# Nanobody substitutions against a PqqD family protein

Target, a PqqD family protein from a Deltaproteobacteria bacterium: MRDPPERRNPVKQECERFSPDTIVQATPGKTFSAVEDEVVILDLEKGTYFALDEVGRFVWERLQAPKGVEELEAAILETYEVEPDVCRNDLLELLADLDRQGLIEIVE

Starting nanobody: QVQLQESGGGLVQPGGSLRLSCAASGTVLSKNSNGWYRQAPGKERELVASITRYNIKLYAESVEGRFTISRDNVKNTLYLQMNSLKPEDTAMYYCRDDDYGSWGQGTQVTVSS

Co-folded model of the target and the binder:
């Protein structure tokens, strides 16, 4: 496979931290509010804030308590019209993004 | 080769609005993190807003809900909607593909009465 110039932050490697049995939760102490169909999360230490879309909000709200990756996947499949393989891949990449931003952490 | 072309800057009165555009080629924006940065004279370049591959949007607190980043995947174009503009928003605004570290040439935004 011929790839373009090497990326600074390879996403695939970060996704490999998550298996179906991995337990994750939202990083404690974040202030957040629902705004329309999104959620806004404050990071006062960095002087920034995050906005997550509808699916990201769905996941964020459930991660206010520890949840397994498989459990999150099942919840998404019950709520949205999406193929299981697409759901699994998109969820893992979303979790990698959230982890990179410091918004979630692995518990187990 | 990644190429980023900003447009939409200009002179606007305080309280006004502008929409910046960044047309990309040589990369697919929806597969990367990309964002808007700004640099005022004599200051360091700072993050204004970014959006990840999976639509996590990150904003500097200084824009106070006045700016919205978005991406049109069909046009391969990144946008920054800037509302309620203030004189302190005056800067050169740059588009960046964060995964490749590539920058556009910039577009000037000037907020003045």
């Amino acid at each position: 496979m011929r790839d373009p110039p090497e990326r600074r932050n390879p996403v695939k490697q970060e996704c490999e931290r998550f298996s179906p049995d991995t337990i994750v939760q939202a990083t404690p102490g974040k202030t957040f509010s629902a705004v329309e169909d999104e959620v806004v999360i404050l990071d006062l230490e960095k002087g920034t804030y995050f906005a997550l879309d509808e699916v990201g909000r769905f996941v964020w709200e459930r991660l206010q308590a520890p949840k397994g990756v498989e459990e999150l996947e099942a919840a998404i499949l019950e709520t949205y019209e999406v193929e299981p393989d697409v759901c699994r891949n998109d969820l893992l990449e979303l979790l990698a993004d959230l982890d990179r931003q410091g918004l979630i952490e692995i518990v187990e | 080769q990644v190429q980023l072309q900003e447009s939409g800057g200009g002179l606007v009165q305080p309280g006004g609005s502008l929409r910046l555009s960044c047309a990309a080629s040589g990369t697919v924006l929806s597969k990367n993190s990309n964002g808007w940065y700004r640099q005022a004279p004599g200051k360091e370049r700072e993050l204004v807003a970014s959006i990840t591959r999976y639509n996590i949007k990150l904003y500097a607190e200084s824009v106070e809900g006045r700016f919205t980043i978005s991406r049109d995947n069909v046009k391969n174009t990144l946008y920054l909607q800037m509302n309620s503009l203030k004189p302190e928003d005056t800067a050169m605004y740059y588009c960046r593909d964060d995964d490749y570290g590539s920058w556009g040439q910039g577009t000037q935004v000037t907020v003045s009465s």

Numbering is sequential along each chain, not by an antibody scheme. All structures and binding outcomes here come from computation rather than measurement.

The site has three parts. The nanobody's CDR2 pairs with a target strand around Tyr49 and Ala51 and also rests against a helix bearing Asp90, Glu93, Leu94, Asp97 and Leu98. CDR1 and CDR3 meet the target's N-terminal loop around Arg7. Each candidate alters the best design so far and is compared with it. Residues belong to the nanobody unless marked as the target's.

## 1. Position 53

Arg53 to Ser leaves predicted affinity about the same, and the starting design stays. Serine gives up a salt bridge to target Glu93 but also removes a positive charge near target Arg7, so the effects may cancel.

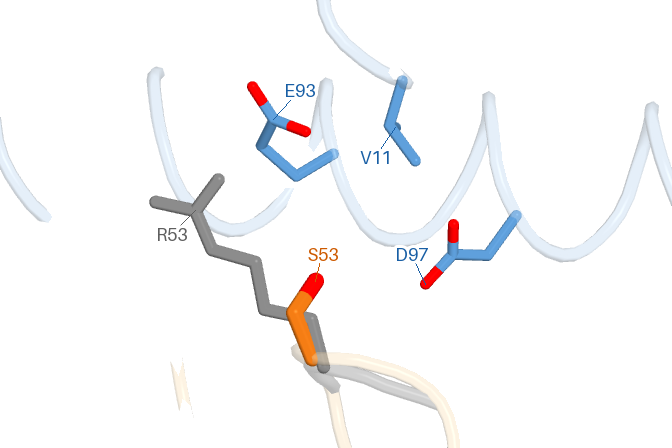
Arg53 to Ser near target Val11, Glu93 and Asp97, with the old side chain gray, the new one orange and target residues blue. Here and below, any dashes link polar atoms that lie close in one sampled model; a bond that most other predictions lack is treated as absent in the text.

## 2. Positions 32, 56 and 59

Asn32 to Asp, Ile56 to Tyr and Tyr59 to Leu together are predicted to diminish binding sharply. No reliable complex emerges, and the candidate is dropped. Ile56 normally nestles among target Leu52, Leu94, Asp97 and Leu98, where tyrosine may be too bulky, but the three effects cannot be separated.

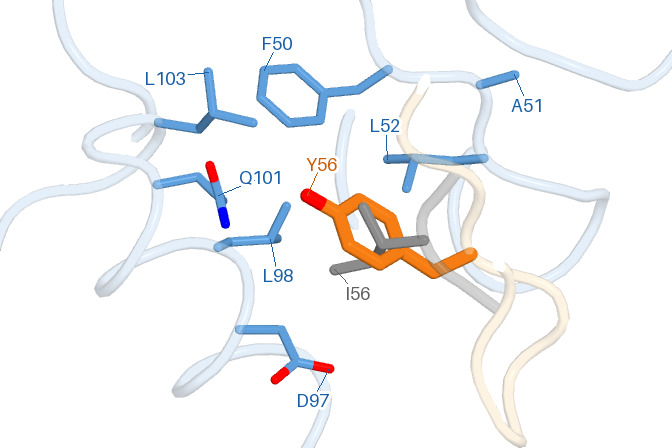
Ile56 to Tyr among target Phe50, Leu52, Asp97 and Leu98.

## 3. Positions 52, 54 and 57

With Thr52 to Val, Tyr54 to Trp and Lys57 to Gly, predicted affinity is lower, and none is kept. Val52 cannot hydrogen-bond to target Asp97, Trp54 loses the hydrogen bond to target Glu93, and Gly57 retains backbone pairing but loses the salt bridge to target Glu38. Stripping polar partners from these acidic residues plausibly explains the decline.

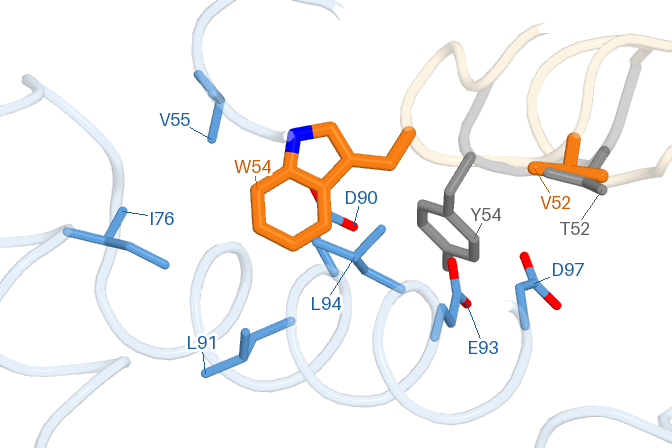
Tyr54 to Trp and Thr52 to Val near target Asp90, Glu93, Leu94 and Asp97.

## 4. Positions 31, 57 and 59

Combining Lys31 to Asp, Lys57 to Ile and Tyr59 to Leu makes predicted affinity much lower, and the set is discarded. Isoleucine cannot reproduce the salt bridge from Lys57 to target Glu38, but without a trustworthy pose the cause remains open.

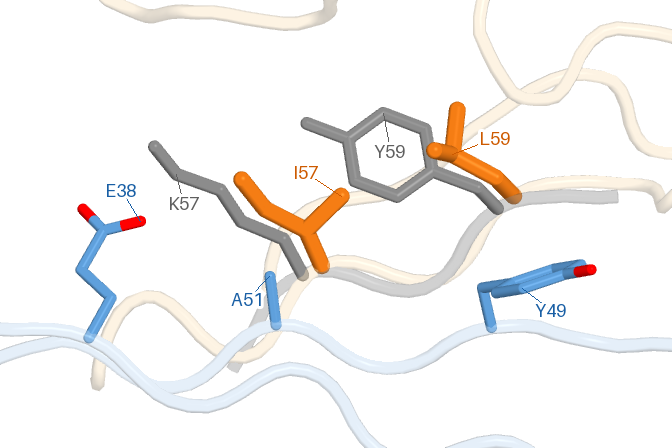
Lys57 to Ile and Tyr59 to Leu beside target Glu38, Tyr49 and Ala51.

## 5. Positions 54 and 96

Tyr54 to Val with Arg96 to Ile has little effect on predicted affinity and is not adopted. Val54 trades the hydrogen bond to target Glu93 for contact with target Leu94. Ile96 removes a like charge near target Arg8, perhaps offsetting the contacts lost along that loop.

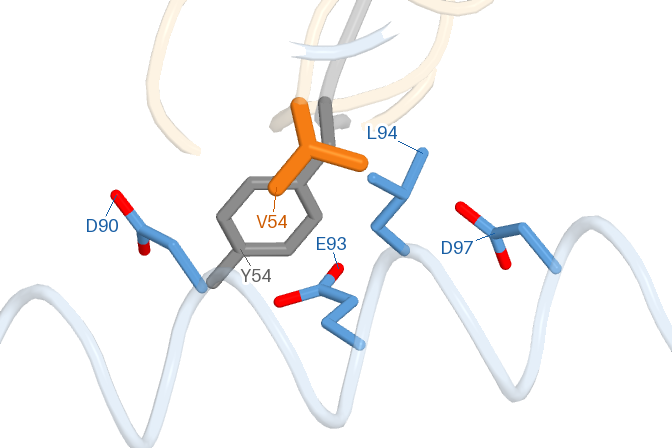
Tyr54 to Val beside target Asp90, Glu93 and Leu94.

## 6. Position 98

Asp98 to Tyr is predicted to leave binding essentially unchanged, so aspartate stays. It only grazes target Arg8 and Asn9, and tyrosine finds no lasting contact, suggesting a peripheral position.

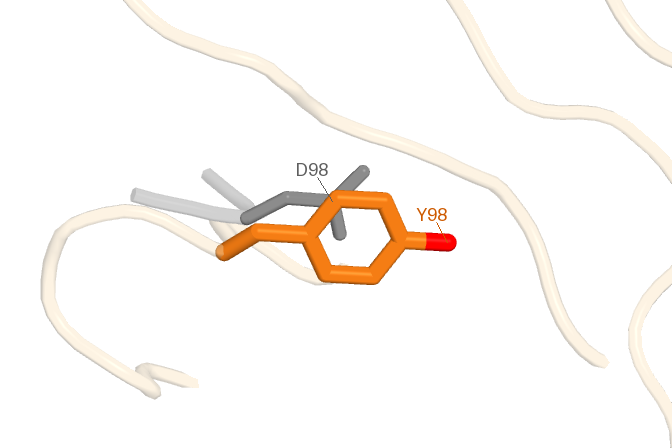
Asp98 to Tyr, with no target residue close enough to be drawn.

## 7. Position 56

Ile56 to Leu is predicted to diminish binding and is rejected. Leucine exchanges contact with target Leu94 for target Phe50, while Asn32 and Asp99 lose polar bonds to the target's N-terminal loop. Since the two side chains are isomers, this pocket appears sensitive to shape as well as hydrophobicity.

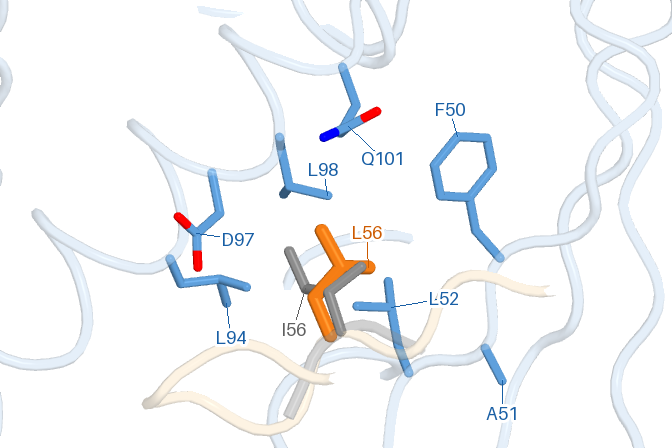
Ile56 to Leu among target Phe50, Leu52, Leu94 and Leu98.

## 8. Positions 53, 59 and 99

For Arg53 to Asn, Tyr59 to Ala and Asp99 to Ser, predicted affinity is far lower, and the starting design stands. The model settles on no dependable arrangement. Together the substitutions remove the charges that pair with target Glu93 and Arg7 and the ring lying against target Tyr49, possibly weakening all three parts of the site.

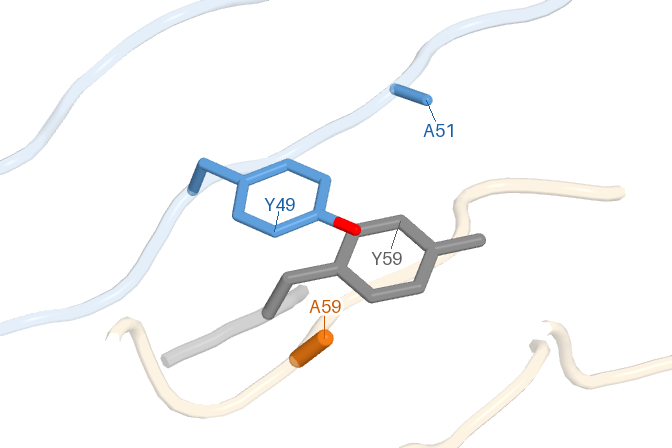
Tyr59 to Ala beside target Tyr49 and Ala51.

## 9. Positions 56 and 101

Ile56 to Phe plus Gly101 to Ser is predicted to diminish binding greatly and is set aside. No convincing pose forms. Gly101 only brushes target Arg8, so crowding by a second aromatic residue tried at 56 is the likelier explanation, though it is not isolated.

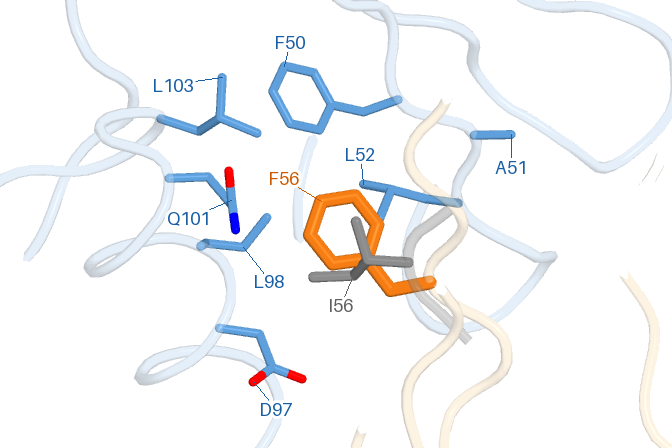
Ile56 to Phe among target Phe50, Leu52, Asp97 and Leu98.

## 10. Positions 55 and 99

Asn55 to Leu and Asp99 to Glu give a much lower predicted affinity, and neither is retained. The complex cannot be placed with confidence. Asn55 scarcely meets the target, and glutamate preserves the charge facing target Arg7, so the old contacts do not explain the loss.

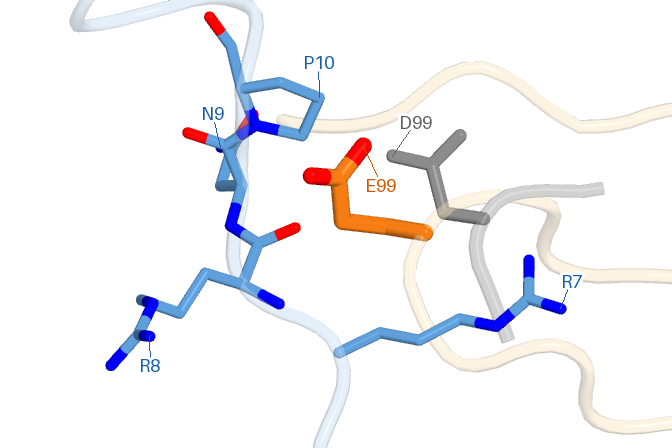
Asp99 to Glu near target Arg7, Arg8 and Asn9.

## 11. Positions 54 and 59

Pairing Tyr54 to Leu with Tyr59 to Val is predicted to diminish binding, so the starting design remains. Leu54 reaches target Leu94 but loses the hydrogen bond to target Glu93, much as valine did in the neutral candidate 5. Val59 keeps its backbone bond and packing with target Tyr49, although Gly65 loses its bond to that residue. The contacts do not single out a cause.

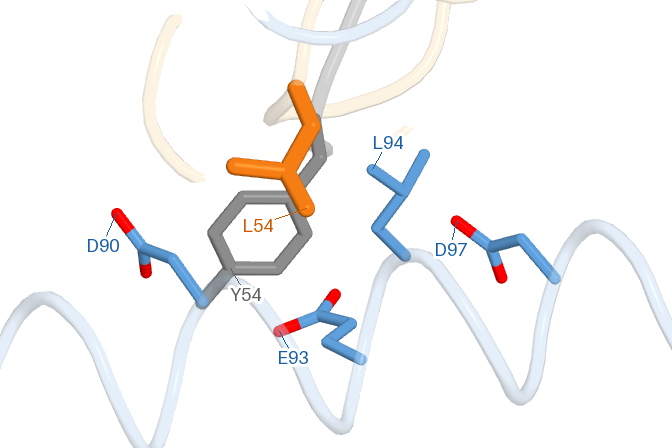
Tyr54 to Leu beside target Asp90, Glu93 and Leu94.

## 12. Positions 58 and 98

With Leu58 to Glu and Asp98 to Glu, predicted affinity is much higher, and this becomes the best design so far. Glu58 preserves leucine's packing against target Thr48 and Phe50 while adding a salt bridge to target Lys46 and a hydrogen bond to target Thr48. Glu98 only skims target Arg8, making position 58 the probable, though not isolated, source of the gain.

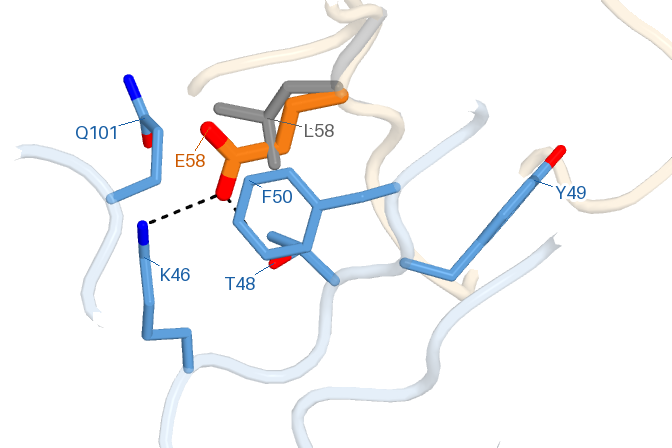
Leu58 to Glu beside target Lys46, Thr48 and Phe50.

## 13. Position 54

Tyr54 to His is predicted to boost binding and is carried forward. Histidine gives up a hydrogen bond to target Asp90, keeps the one to target Glu93 and gains contact with target Leu94. Neighboring Arg53 forms a salt bridge with target Asp97. The smaller polar ring may let this loop sit better on the acidic helix.

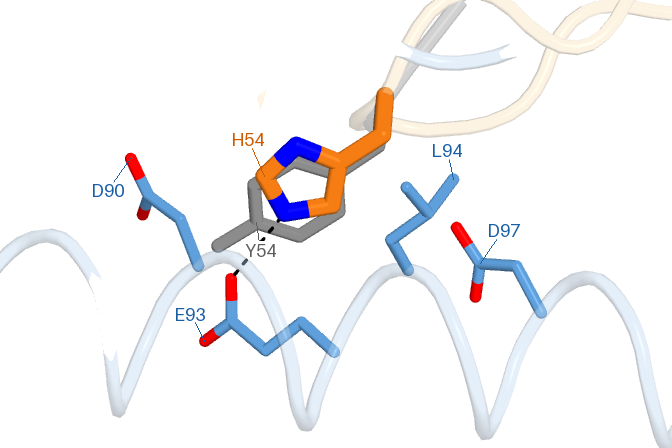
Tyr54 to His beside target Asp90, Glu93, Leu94 and Asp97.

## 14. Positions 32 and 58

Asn32 to Tyr with Glu58 to Leu leaves predicted affinity far lower, so candidate 13 stays. Tyr32 rests against target Arg7 without asparagine's hydrogen bond, and Leu58 forfeits the polar bonds to target Lys46 and Thr48. Packing alone seems a poor replacement, though either substitution could dominate.

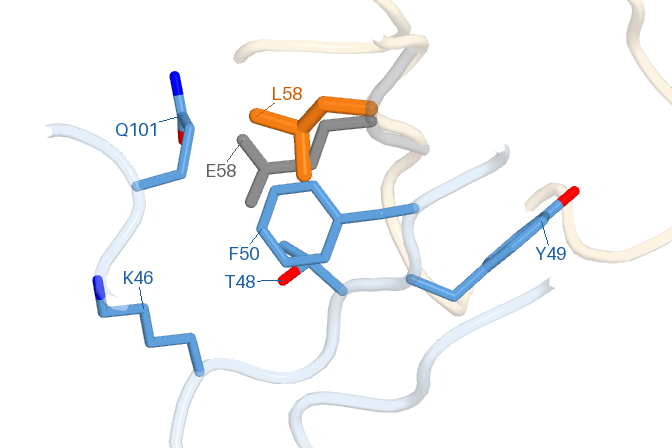
Glu58 to Leu beside target Lys46, Thr48 and Phe50.

## 15. Positions 28, 54 and 59

Val28 to Asp, His54 to Arg and Tyr59 to Leu are together predicted to boost binding, and all three are kept. Arg54 forms salt bridges with target Asp90 and Glu93, packs against target Leu94 and hydrogen-bonds through its backbone to target Asp97. Position 28 remains without steady contact, and Leu59 preserves the backbone bond and packing with target Tyr49. Charge matching at 54 is therefore the likeliest benefit. Leu59 is tolerated here, suggesting it was not solely responsible in candidates 2 and 4.

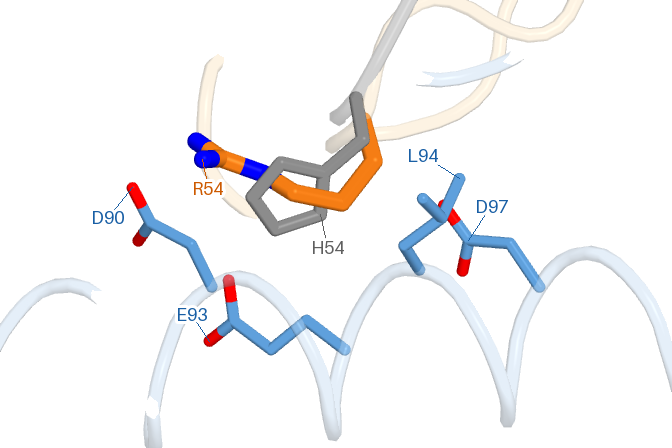
His54 to Arg beside target Asp90, Glu93, Leu94 and Asp97.

## 16. Positions 53, 54 and 55

After Arg53 to Lys, Arg54 to Trp and Asn55 to Arg, predicted affinity is much lower, and candidate 15 holds. Lys53 pairs with target Glu93 in place of arginine's salt bridges to target Glu14 and Asp97. Trp54 loses the salt bridges to target Asp90 and Glu93. A new one from Arg55 to target Asp53 apparently cannot compensate.

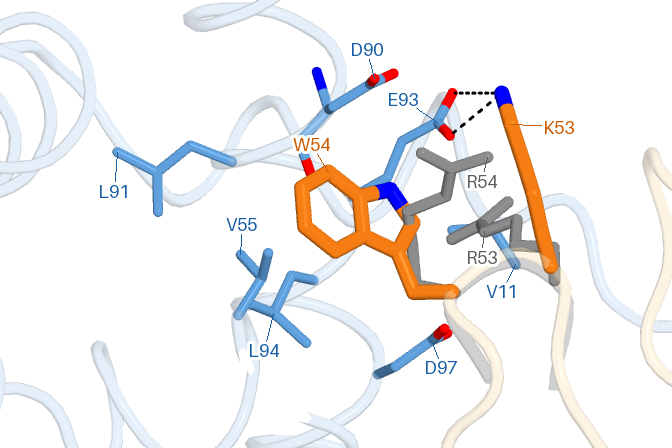
Arg54 to Trp and Arg53 to Lys near target Asp90, Glu93, Leu94 and Asp97.

## 17. Positions 58 and 99

Glu58 to Leu with Asp99 to Glu is predicted to diminish binding and is not kept. Glu99 reproduces aspartate's contacts, including salt bridges to target Arg7 and Arg100. Leu58 again loses the polar bonds to target Lys46 and Thr48, which is the more plausible cause.

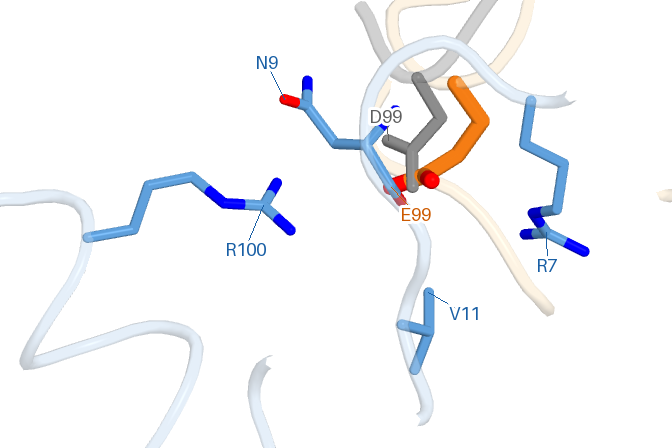
Asp99 to Glu near target Arg7 and Arg100.

## What the predictions favor

Candidate 15 is the best design overall: QVQLQESGGGLVQPGGSLRLSCAASGTDLSKNSNGWYRQAPGKERELVASITRRNIKELAESVEGRFTISRDNVKNTLYLQMNSLKPEDTAMYYCRDEDYGSWGQGTQVTVSS

It carries Val28 to Asp, Tyr54 to Arg, Leu58 to Glu, Tyr59 to Leu and Asp98 to Glu. Its interface is modelled confidently, and its predicted affinity is far higher than that of the starting design.

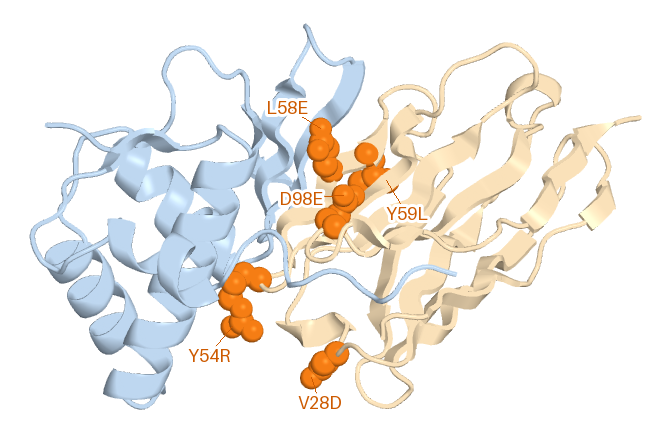
The final complex, with the target pale blue, the nanobody pale orange and side chains that differ from the start as orange spheres.

The predictions favor charge matching around a closely fitted hydrophobic center, mostly in CDR2. The target's acidic helix suits arginine at 54, supported by Arg53 and a hydrogen bond from Thr52. The pocket beside target Leu52, Leu94 and Leu98 prefers isoleucine at 56. Along the target strand, positions 57, 59 and 61 supply backbone pairing, with either leucine or tyrosine packing at 59, while glutamate at 58 reaches target Lys46 and Thr48. Target Arg7 is met by a hydrogen bond from Asn32 and an acidic side chain at 99.

The predictions argue against leucine at 56 and, on evidence from combined substitutions, against aromatic residues at 56, tryptophan at 54 and loss of the negative charge at 58.